# Tuning a minibinder against DNA endonuclease V

The site on DNA endonuclease V from Salacisavirus pssm2 posed a mixed chemical problem. A loop rich in hydrophobic residues lay beside polar strands and a helix bearing both acidic and basic groups, so a binder had to cover greasy surface while accommodating hydrogen bonds and charges. All structures here were modeled, and every verdict on binding was a prediction drawn from them, not a measurement.

Target sequence: MNMNSFITKLKNPKTKEYNILKKEILSMHFPWNYRESTNPVDNIDSNEFTPNPVYQHTIVAGADVNPEFLIPVVESQYAEPMFCIIRQILDYNRIEYTQIHRCVVNQLHYWDGKPSPPHLDHHTFFHRNCLIYLNSFDKGEISLYDENCELMESYKPYEDDIVIFDGYNHSVNQCEPMQRRVVIVFTYS

Starting minibinder, 91 residues: MSEEEVEEVKEKVEELLEEYYDVEIKEFEVLDTRDREDGFDILARVAVFNKKTGKDNTLLAFIEVRGDRIYVLLSPAENPEGQAALLSLRR

Folding the sequences together gives this model.
Amino acid sequence: MNMNSFITKLKNPKTKEYNILKKEILSMHFPWNYRESTNPVDNIDSNEFTPNPVYQHTIVAGADVNPEFLIPVVESQYAEPMFCIIRQILDYNRIEYTQIHRCVVNQLHYWDGKPSPPHLDHHTFFHRNCLIYLNSFDKGEISLYDENCELMESYKPYEDDIVIFDGYNHSVNQCEPMQRRVVIVFTYS
Amino acid sequence: MSEEEVEEVKEKVEELLEEYYDVEIKEFEVLDTRDREDGFDILARVAVFNKKTGKDNTLLAFIEVRGDRIYVLLSPAENPEGQAALLSLRR
């Protein structure tokens, strides 16, 4: 017996614009900013979770990037090509949306093998998450948790997967050593 | 597009920003509009009061209207890199 999935896989049309932006993001010249943690965490017991370091490029800064500023702001020269592919992907899958609240590109590496602490991107409004996986790696699952922090579902991604899910608490497992996990992440309503 | 359509979009954007981002709109000045085959774009300067910080901010807003969908992209008015990125969308 299968329950309904909380994670929906979308079709990737792999447009010319998608392939161009993907190549640019994966290139040696893409501008990354190092962050010691994907979350501003100070309260999580390190027995099960590690606030993992990340290389990040912010397209649209949201509240999780600027906790004093709920207003999403564009911060990147890549905004135009990013929004082009976002529109292409969502339109191809007939997904309706009216606002992008946050958009980043994350590059994660192996650290200690522990998953990131479960977190929400936005605490004050309902939203959905979209993840676009740009490369191949082992492990690197995303896990969803309910309001009681109980596991709802885990998903093992592969290159060019696109998934959406509602604004649940979620965490990311680390990929294997000597690999990287490069993902476009945006939130929308 | 008509002045009435632009005003309707302005009201919807004001409601959207106030609903999601805990702000009060103080001023919304349309700077430019551009017709597209499937809609139109609005460039605006938006003054907001940020209820969380208690401070005023001025934003540049690029608004795309396509059918029933309205997309709002924002940059602080004092951030030249963000402004340049936002303005590149007007191409």
């Amino acid at each position: 017996m299968n329950m309904n999935s909380f994670i929906t896989k979308l079709k990737n049309p792999k447009t010319k614009e998608y392939n161009i932006l993907k190549k640019e993001i994966l290139s040696m010249h893409f501008p990354w900013n190092y962050r010691e943690s994907t979350n501003p965490v100070d309260n999580i017991d390190s027995n099960e979770f590690t606030p993992n370091p990340v290389y990040q490029h912010t397209i649209v800064a949201g509240a999780d990037v600027n906790p004093e500023f709920l207003i999403p702001v564009v911060e990147s020269q890549y905004a135009e090509p990013m929004f082009c592919i976002i529109r292409q992907i969502l339109d191809y899958n007939r997904i309706e949306y009216t606002q992008i609240h946050r958009c980043v590109v994350n590059q994660l590496h192996y650290w200690d093998g522990k998953p990131s602490p479960p977190h929400l991107d936005h605490h004050t409004f309902f939203h959905r998450n979209c993840l676009i996986y740009l490369n191949s790696f082992d492990k690197g699952e995303i896990s969803l948790y309910d309001e009681n922090c109980e596991l709802m579902e885990s998903y093992k991604p592969y290159e060019d997967d696109i998934v959406i899910f509602d604004g649940y608490n979620h965490s990311v497992n680390q990929c294997e050593p000597m690999q990287r996990r490069v993902v476009i992440v945006f939130t929308y309503s | 597009m008509s002045e009435e359509e632009v005003e309707e979009v302005k009201e919807k954007v004001e409601e959207l920003l106030e609903e999601y981002y805990d702000v009060e709109i103080k001023e919304f000045e349309v700077l430019d509009t551009r017709d597209r085959e499937d809609g139109f774009d609005i460039l605006a300067r938006v003054a907001v009061f940020n209820k969380k910080t208690g401070k005023d901010n001025t934003l540049l807003a690029f608004i795309e209207v396509r059918g029933d969908r309205i997309y709002v992209l924002l940059s602080p008015a004092e951030n030249p890199e963000g402004q340049a990125a936002l303005l590149s969308l007007r191409r």

Each variant was made from the running best and compared with it. Substitutions always refer to the binder.

## The first helix and the target's loop

The first variant combined L16S and S75L. Binder Leu16 had rested against target Gln99, while binder Ser75 grazed target Val73 and Val74. The predicted effect was strongly negative. The new leucine reached target Val74, but Ser16 found no lasting partner, the binder shifted, and its Tyr21 lost a hydrogen bond to target Gln99. Either the lost packing or the added bulk could have unsettled it.

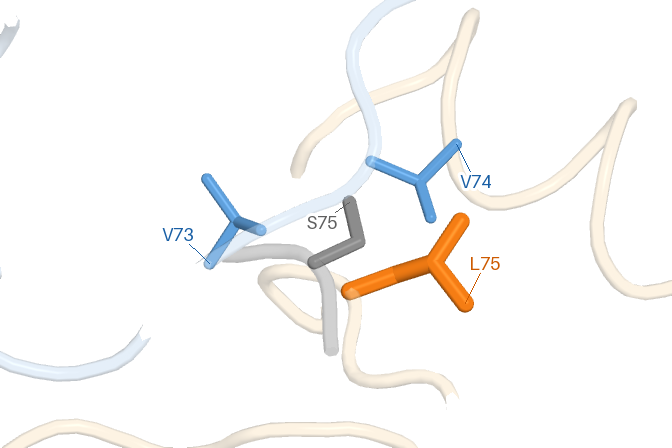
S75L beside target Val73 and Val74, with the old side chain gray, the new one orange and target residues blue. These views use one predicted model apiece and draw its polar contacts as dashes; some don't hold up in repeat predictions, and the text doesn't count them.

Next came K52A with L74P. Binder Lys52 had lain against target Glu68 and Leu70; binder Leu74 touched target Pro72 and shared a backbone hydrogen bond with target Val74. This variant ranked worse. Pro74 kept that bond and added target Ile71, whereas Ala52 lost contact. Shortening the lysine may have cost more than proline supplied, though proline also constrains a strand.

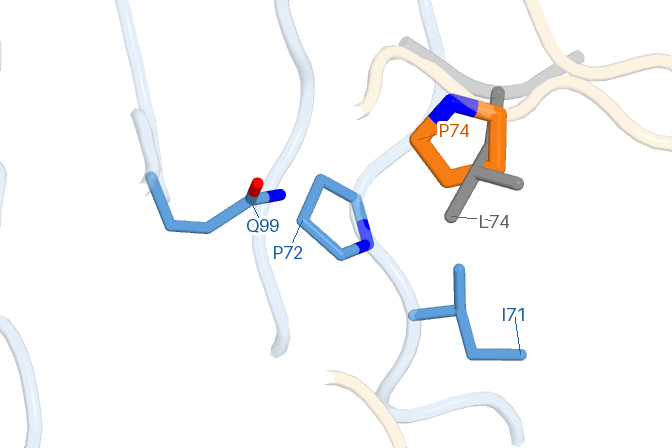
L74P with target Ile71, Pro72 and Gln99.

Y20L and Y21F replaced neighboring tyrosines in the binder's first helix. Tyr20 had covered target His101, Phe125 and Ser189. Tyr21 lay among target Leu70, Ile71, Pro72, His101 and Phe125, hydrogen-bonding to Gln99 and His101. The pair was computed to be highly unfavorable. Leu20 touched only target Gln99, and Phe21, lacking a hydroxyl, made neither hydrogen bond. Both left target His101 and Phe125, suggesting that this patch suited rings with polar tips.

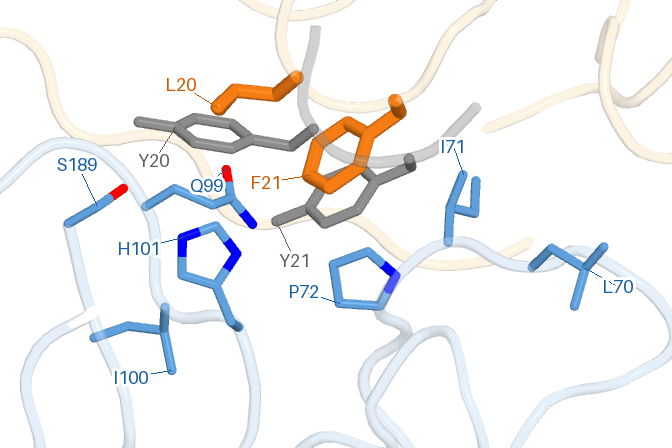
Y20L and Y21F among target Leu70, Ile71, Pro72, Gln99, His101 and Ser189.

## The second helix and the central strands

L86Y enlarged a binder leucine that only brushed target Val74. The predicted effect was negative. The tyrosine made no persistent contact, and binder Val72 lost its backbone hydrogen bond to target Gln99, so the ring may have disturbed the fit indirectly.

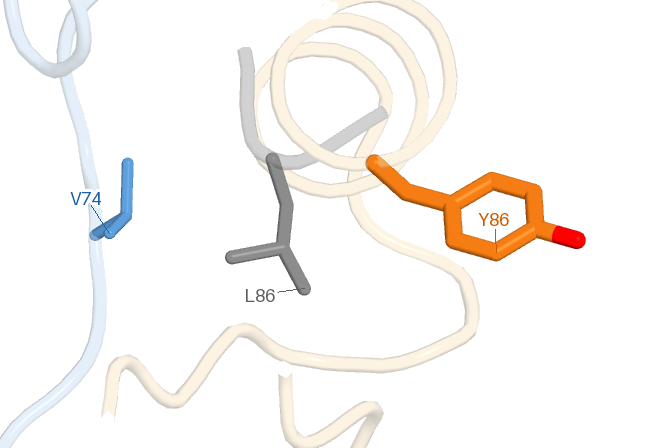
L86Y near target Val74.

L59R and L89F altered binder leucines that sat against target Ile71 and Glu80, respectively. The result ranked worse. Arg59 merely skimmed target Val73, and Phe89 lost touch with the target. A new salt bridge from binder Lys55 to target Glu68 apparently could not make up for the missing leucine packing.

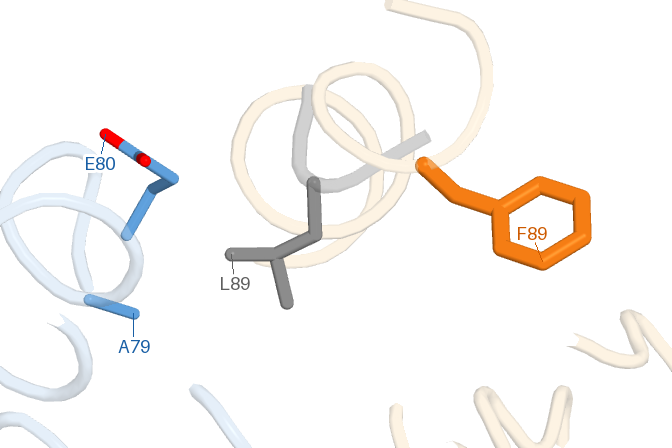
L89F near target Ala79 and Glu80.

Y71I changed a binder tyrosine that both leaned on target Tyr97 and hydrogen-bonded to it. The substitution was computed to be favorable and joined the running best. Isoleucine kept the packing without the hydrogen bond. The contacts did not explain the gain, although β-branched side chains generally suit strands.

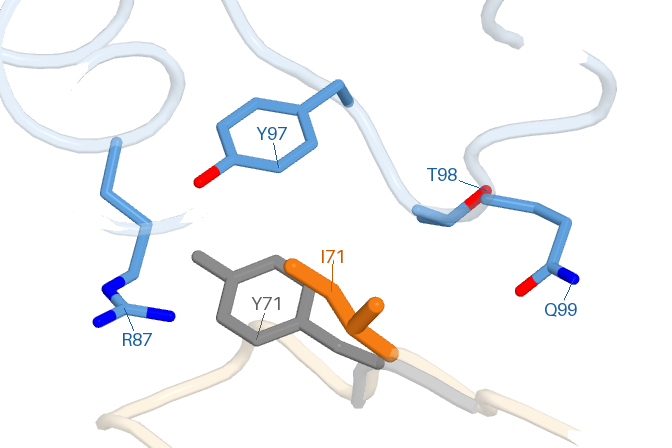
Y71I with target Arg87, Tyr97, Thr98 and Gln99.

V48I, R69L and S88N followed together. Binder Val48 had contacted target Ile71, binder Arg69 formed a salt bridge with target Asp91 and lay along Tyr97, and binder Ser88 grazed target Glu80. The predicted effect was negative. Ile48 and Asn88 behaved like their predecessors, but Leu69 touched target Glu96 instead of the arginine's partners. The lost charge pair was the likeliest cause.

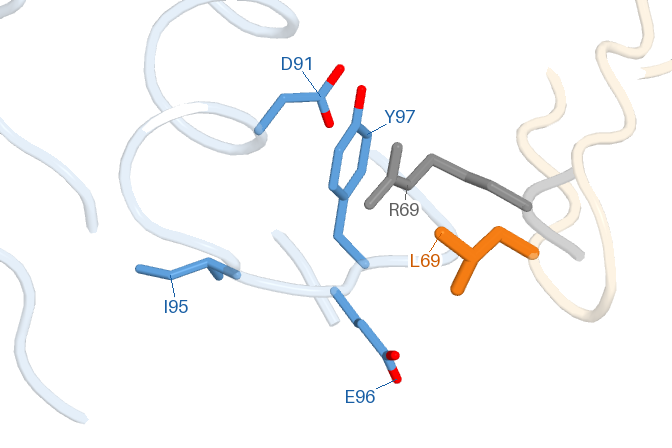
R69L with target Asp91, Ile95, Glu96 and Tyr97.

## Contacts across the interface

Y20S, Y21G and E64I replaced the binder tyrosines around target His101 and Phe125, along with the glutamate paired with target Arg87. This variant ranked far worse, and no reliable binding arrangement emerged. Removing both rings and a salt bridge probably left too little to position the binder, though their shares could not be separated.

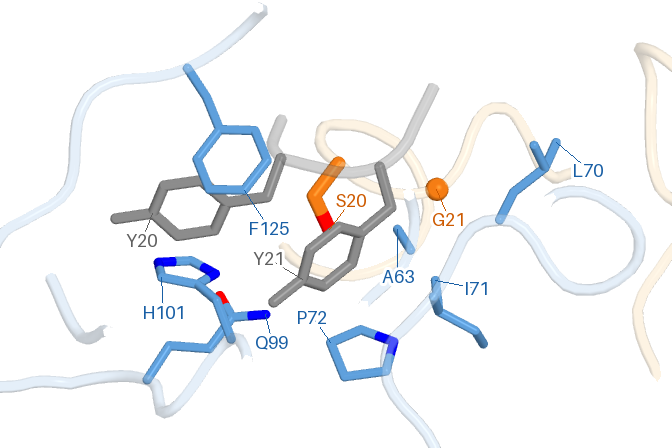
Y20S and Y21G with target Ala63, Leu70, Ile71, Pro72, Gln99, His101 and Phe125.

S75M and A85V enlarged small binder residues: Ser75 lightly met target Val73 and Val74, and Ala85 sat against target Ser76. The combination was computed to be unfavorable. Both new side chains reached target Val74, and Val85 also met Ala79, but binder Leu86 lost its contact with that valine. Crowding was a plausible explanation.

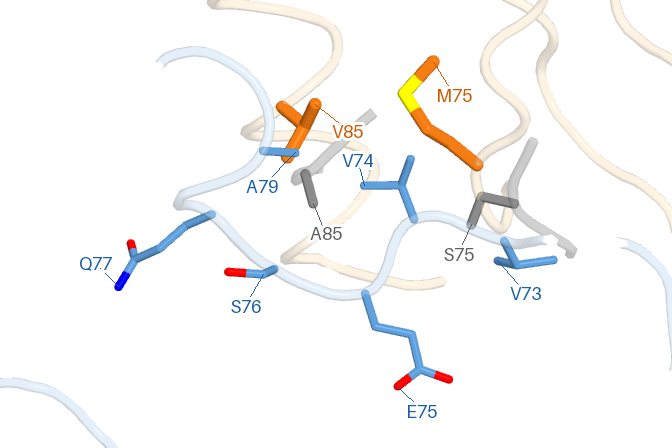
S75M and A85V along target Val73 through Gln77 and Ala79.

K10R, K52R and I70V were all conservative. Binder Lys10 had no regular partner, Lys52 touched target Leu70, and Ile70 brushed target Thr98. The predicted effect was positive, and all three were carried forward. Arg52 kept target Leu70 and added packing and a hydrogen bond with Thr124, while the other two positions showed no contact change. Arginine's reach may have helped, but it was not tested alone.

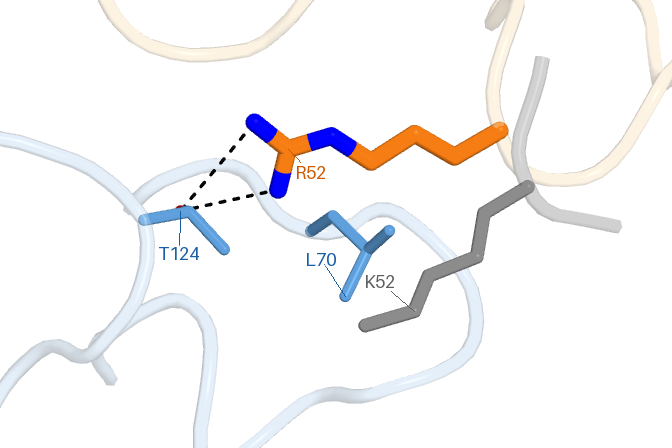
K52R with target Leu70 and Thr124.

## The fourth strand and its neighbors

L74F changed the binder leucine whose backbone bonded to target Val74. The ranking was essentially unchanged, so leucine stayed. Phenylalanine added contacts with target Ile71 and Pro72, including a backbone hydrogen bond to the latter, while binder Asn50 and Pro76 lost hold of target Phe69. Gains and losses may have canceled.

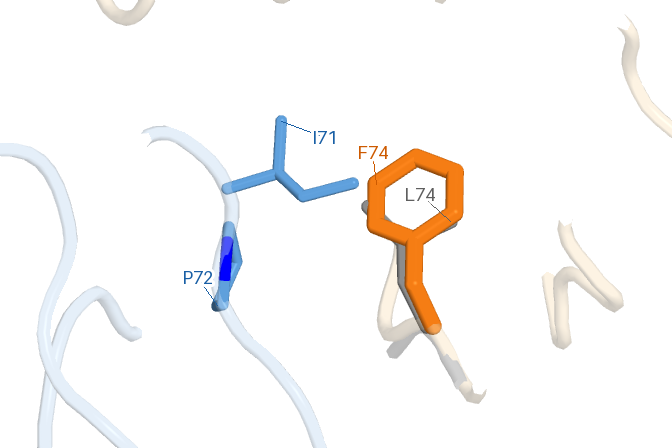
L74F against target Ile71 and Pro72.

T33V and L74G paired a binder threonine that had no stable target contact with that same backbone-bonded leucine. The variant ranked better and became the running best. Val33 remained uninvolved, and Gly74 only skimmed target Ile71, Pro72 and Val74. Elsewhere, binder Leu17 gained target Ile71 and binder Arg52 bonded to the backbone of target Phe69, although binder Tyr21 lost some interactions. Glycine may have let the surfaces resettle, but a contribution from valine could not be excluded.

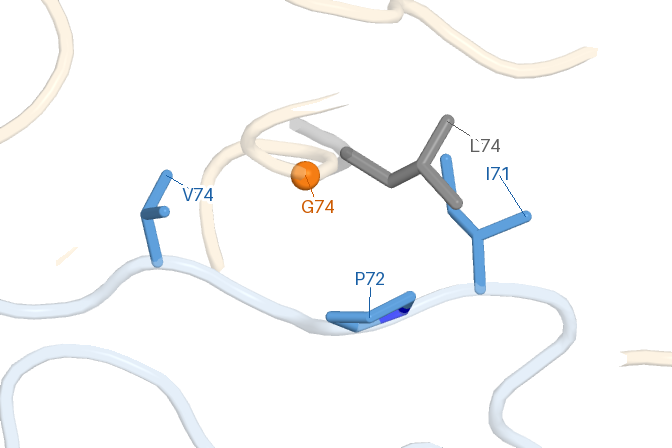
L74G with target Ile71, Pro72 and Val74.

Y20V, L60M and L73F came next. Binder Tyr20 had spanned target Gln99, His101, Phe125 and Ser189; binder Leu60 grazed target Ile71, and Leu73 touched target Phe83. The changes were computed to be unfavorable. Phe73 extended to target Val60, Val74 and Ile100, but Met60 lost contact and Val20 retained only Phe125. Losing the tyrosine's broad coverage probably outweighed the new packing.

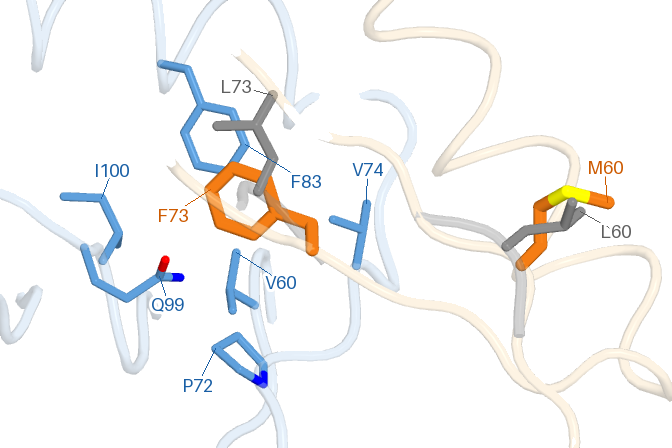
L60M and L73F with target Val60, Pro72, Val74, Phe83, Gln99 and Ile100.

Another variant joined L60I, R69I and S75Y. Binder Leu60 lightly met target Ile71, and binder Arg69 engaged target Asp91 and Tyr97. Binder Ser75 now touched target Ile71 and made backbone hydrogen bonds with Pro72 and Val74. The predicted effect was strongly negative. The binder moved, Ile60 lost contact, Ile69 formed no salt bridge, and Tyr75 leaned on target Val74 without the backbone bonds. Losing polar attachments in two regions likely explained the drop.

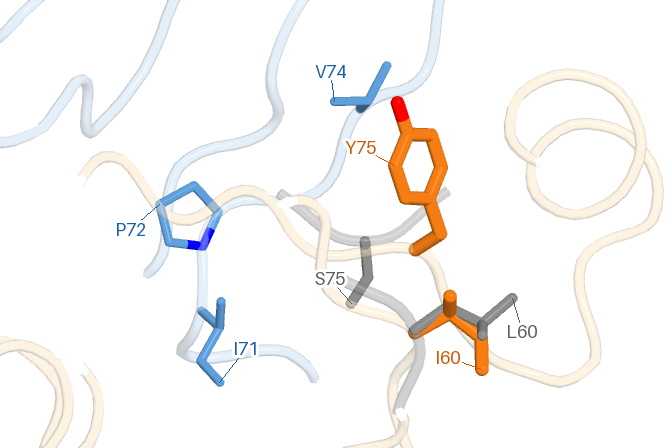
L60I and S75Y near target Ile71, Pro72 and Val74.

## The charged contacts

R52F and E64Y exchanged charges for rings. Binder Arg52 had bonded to the backbone of target Phe69, and binder Glu64 formed a salt bridge with target Arg87. The computed effect was neutral, and neither was kept. Phe52 settled against target Leu70, while Tyr64 contacted target Phe83 and Arg87 and hydrogen-bonded to the arginine. Binder Arg66 also left that like-charged residue. The new interactions seemed to balance those lost.

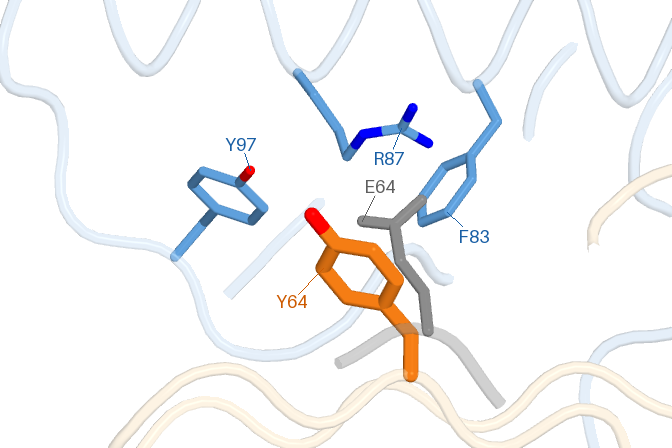
E64Y with target Phe83, Arg87 and Tyr97.

R69V altered only the binder arginine, which paired with target Asp91 and both touched and hydrogen-bonded to Tyr97. It ranked far worse. Valine preserved packing with target Tyr97 but neither polar interaction. This isolated the position and suggested that arginine's long, charged side chain was what the earlier leucine and isoleucine variants had also lacked.

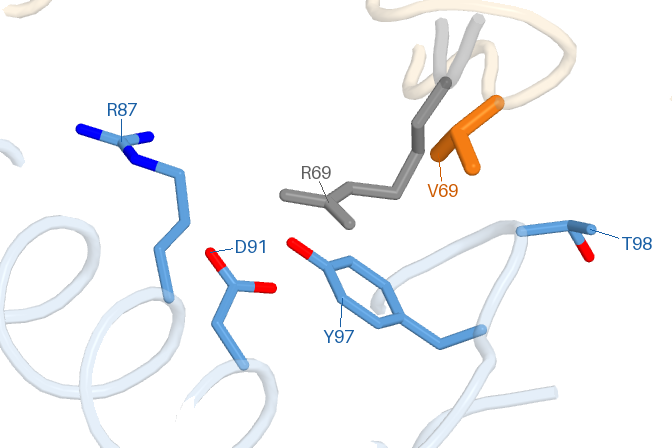
R69V with target Arg87, Asp91, Tyr97 and Thr98.

## What this target wants from a binder

The overall best carried K10R, T33V, K52R, I70V, Y71I and L74G. It ranked far better than the start, with a confidently predicted interface.

Final sequence: MSEEEVEEVREKVEELLEEYYDVEIKEFEVLDVRDREDGFDILARVAVFNKRTGKDNTLLAFIEVRGDRVIVLGSPAENPEGQAALLSLRR

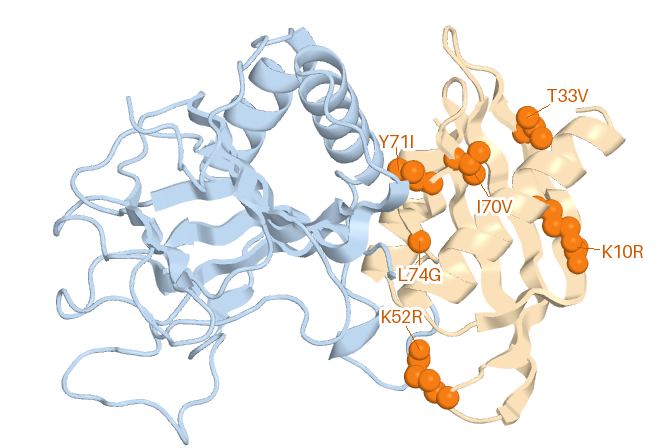
The final complex, with the target pale blue, the binder pale orange and side chains that differ from the start as orange spheres.

The predictions favored arginine at binder position 69, facing target Asp91 and Tyr97, and isoleucine over tyrosine at 71. Single substitutions supported both choices. They also favored keeping binder Tyr20 and Tyr21 around target Gln99 and His101, although those were only changed in combinations.

Along the target's hydrophobic loop, the modeled preference was for a small serine at binder 75, with its backbone free to hydrogen-bond. Position 74 needed no large side chain, and the best design had glycine there. Binder leucines at 16, 59 and 89 supplied packing that appeared worth keeping. Position 52 seemed to suit a side chain large enough to reach target Phe69 or Leu70, and position 64 one able to make a polar contact with target Arg87.

The predictions argued against aliphatic replacements for binder Arg69, against shrinking the paired tyrosines, and against added bulk at binder 75 or 86. Extra hydrophobic contact alone was not a dependable route to better predicted binding.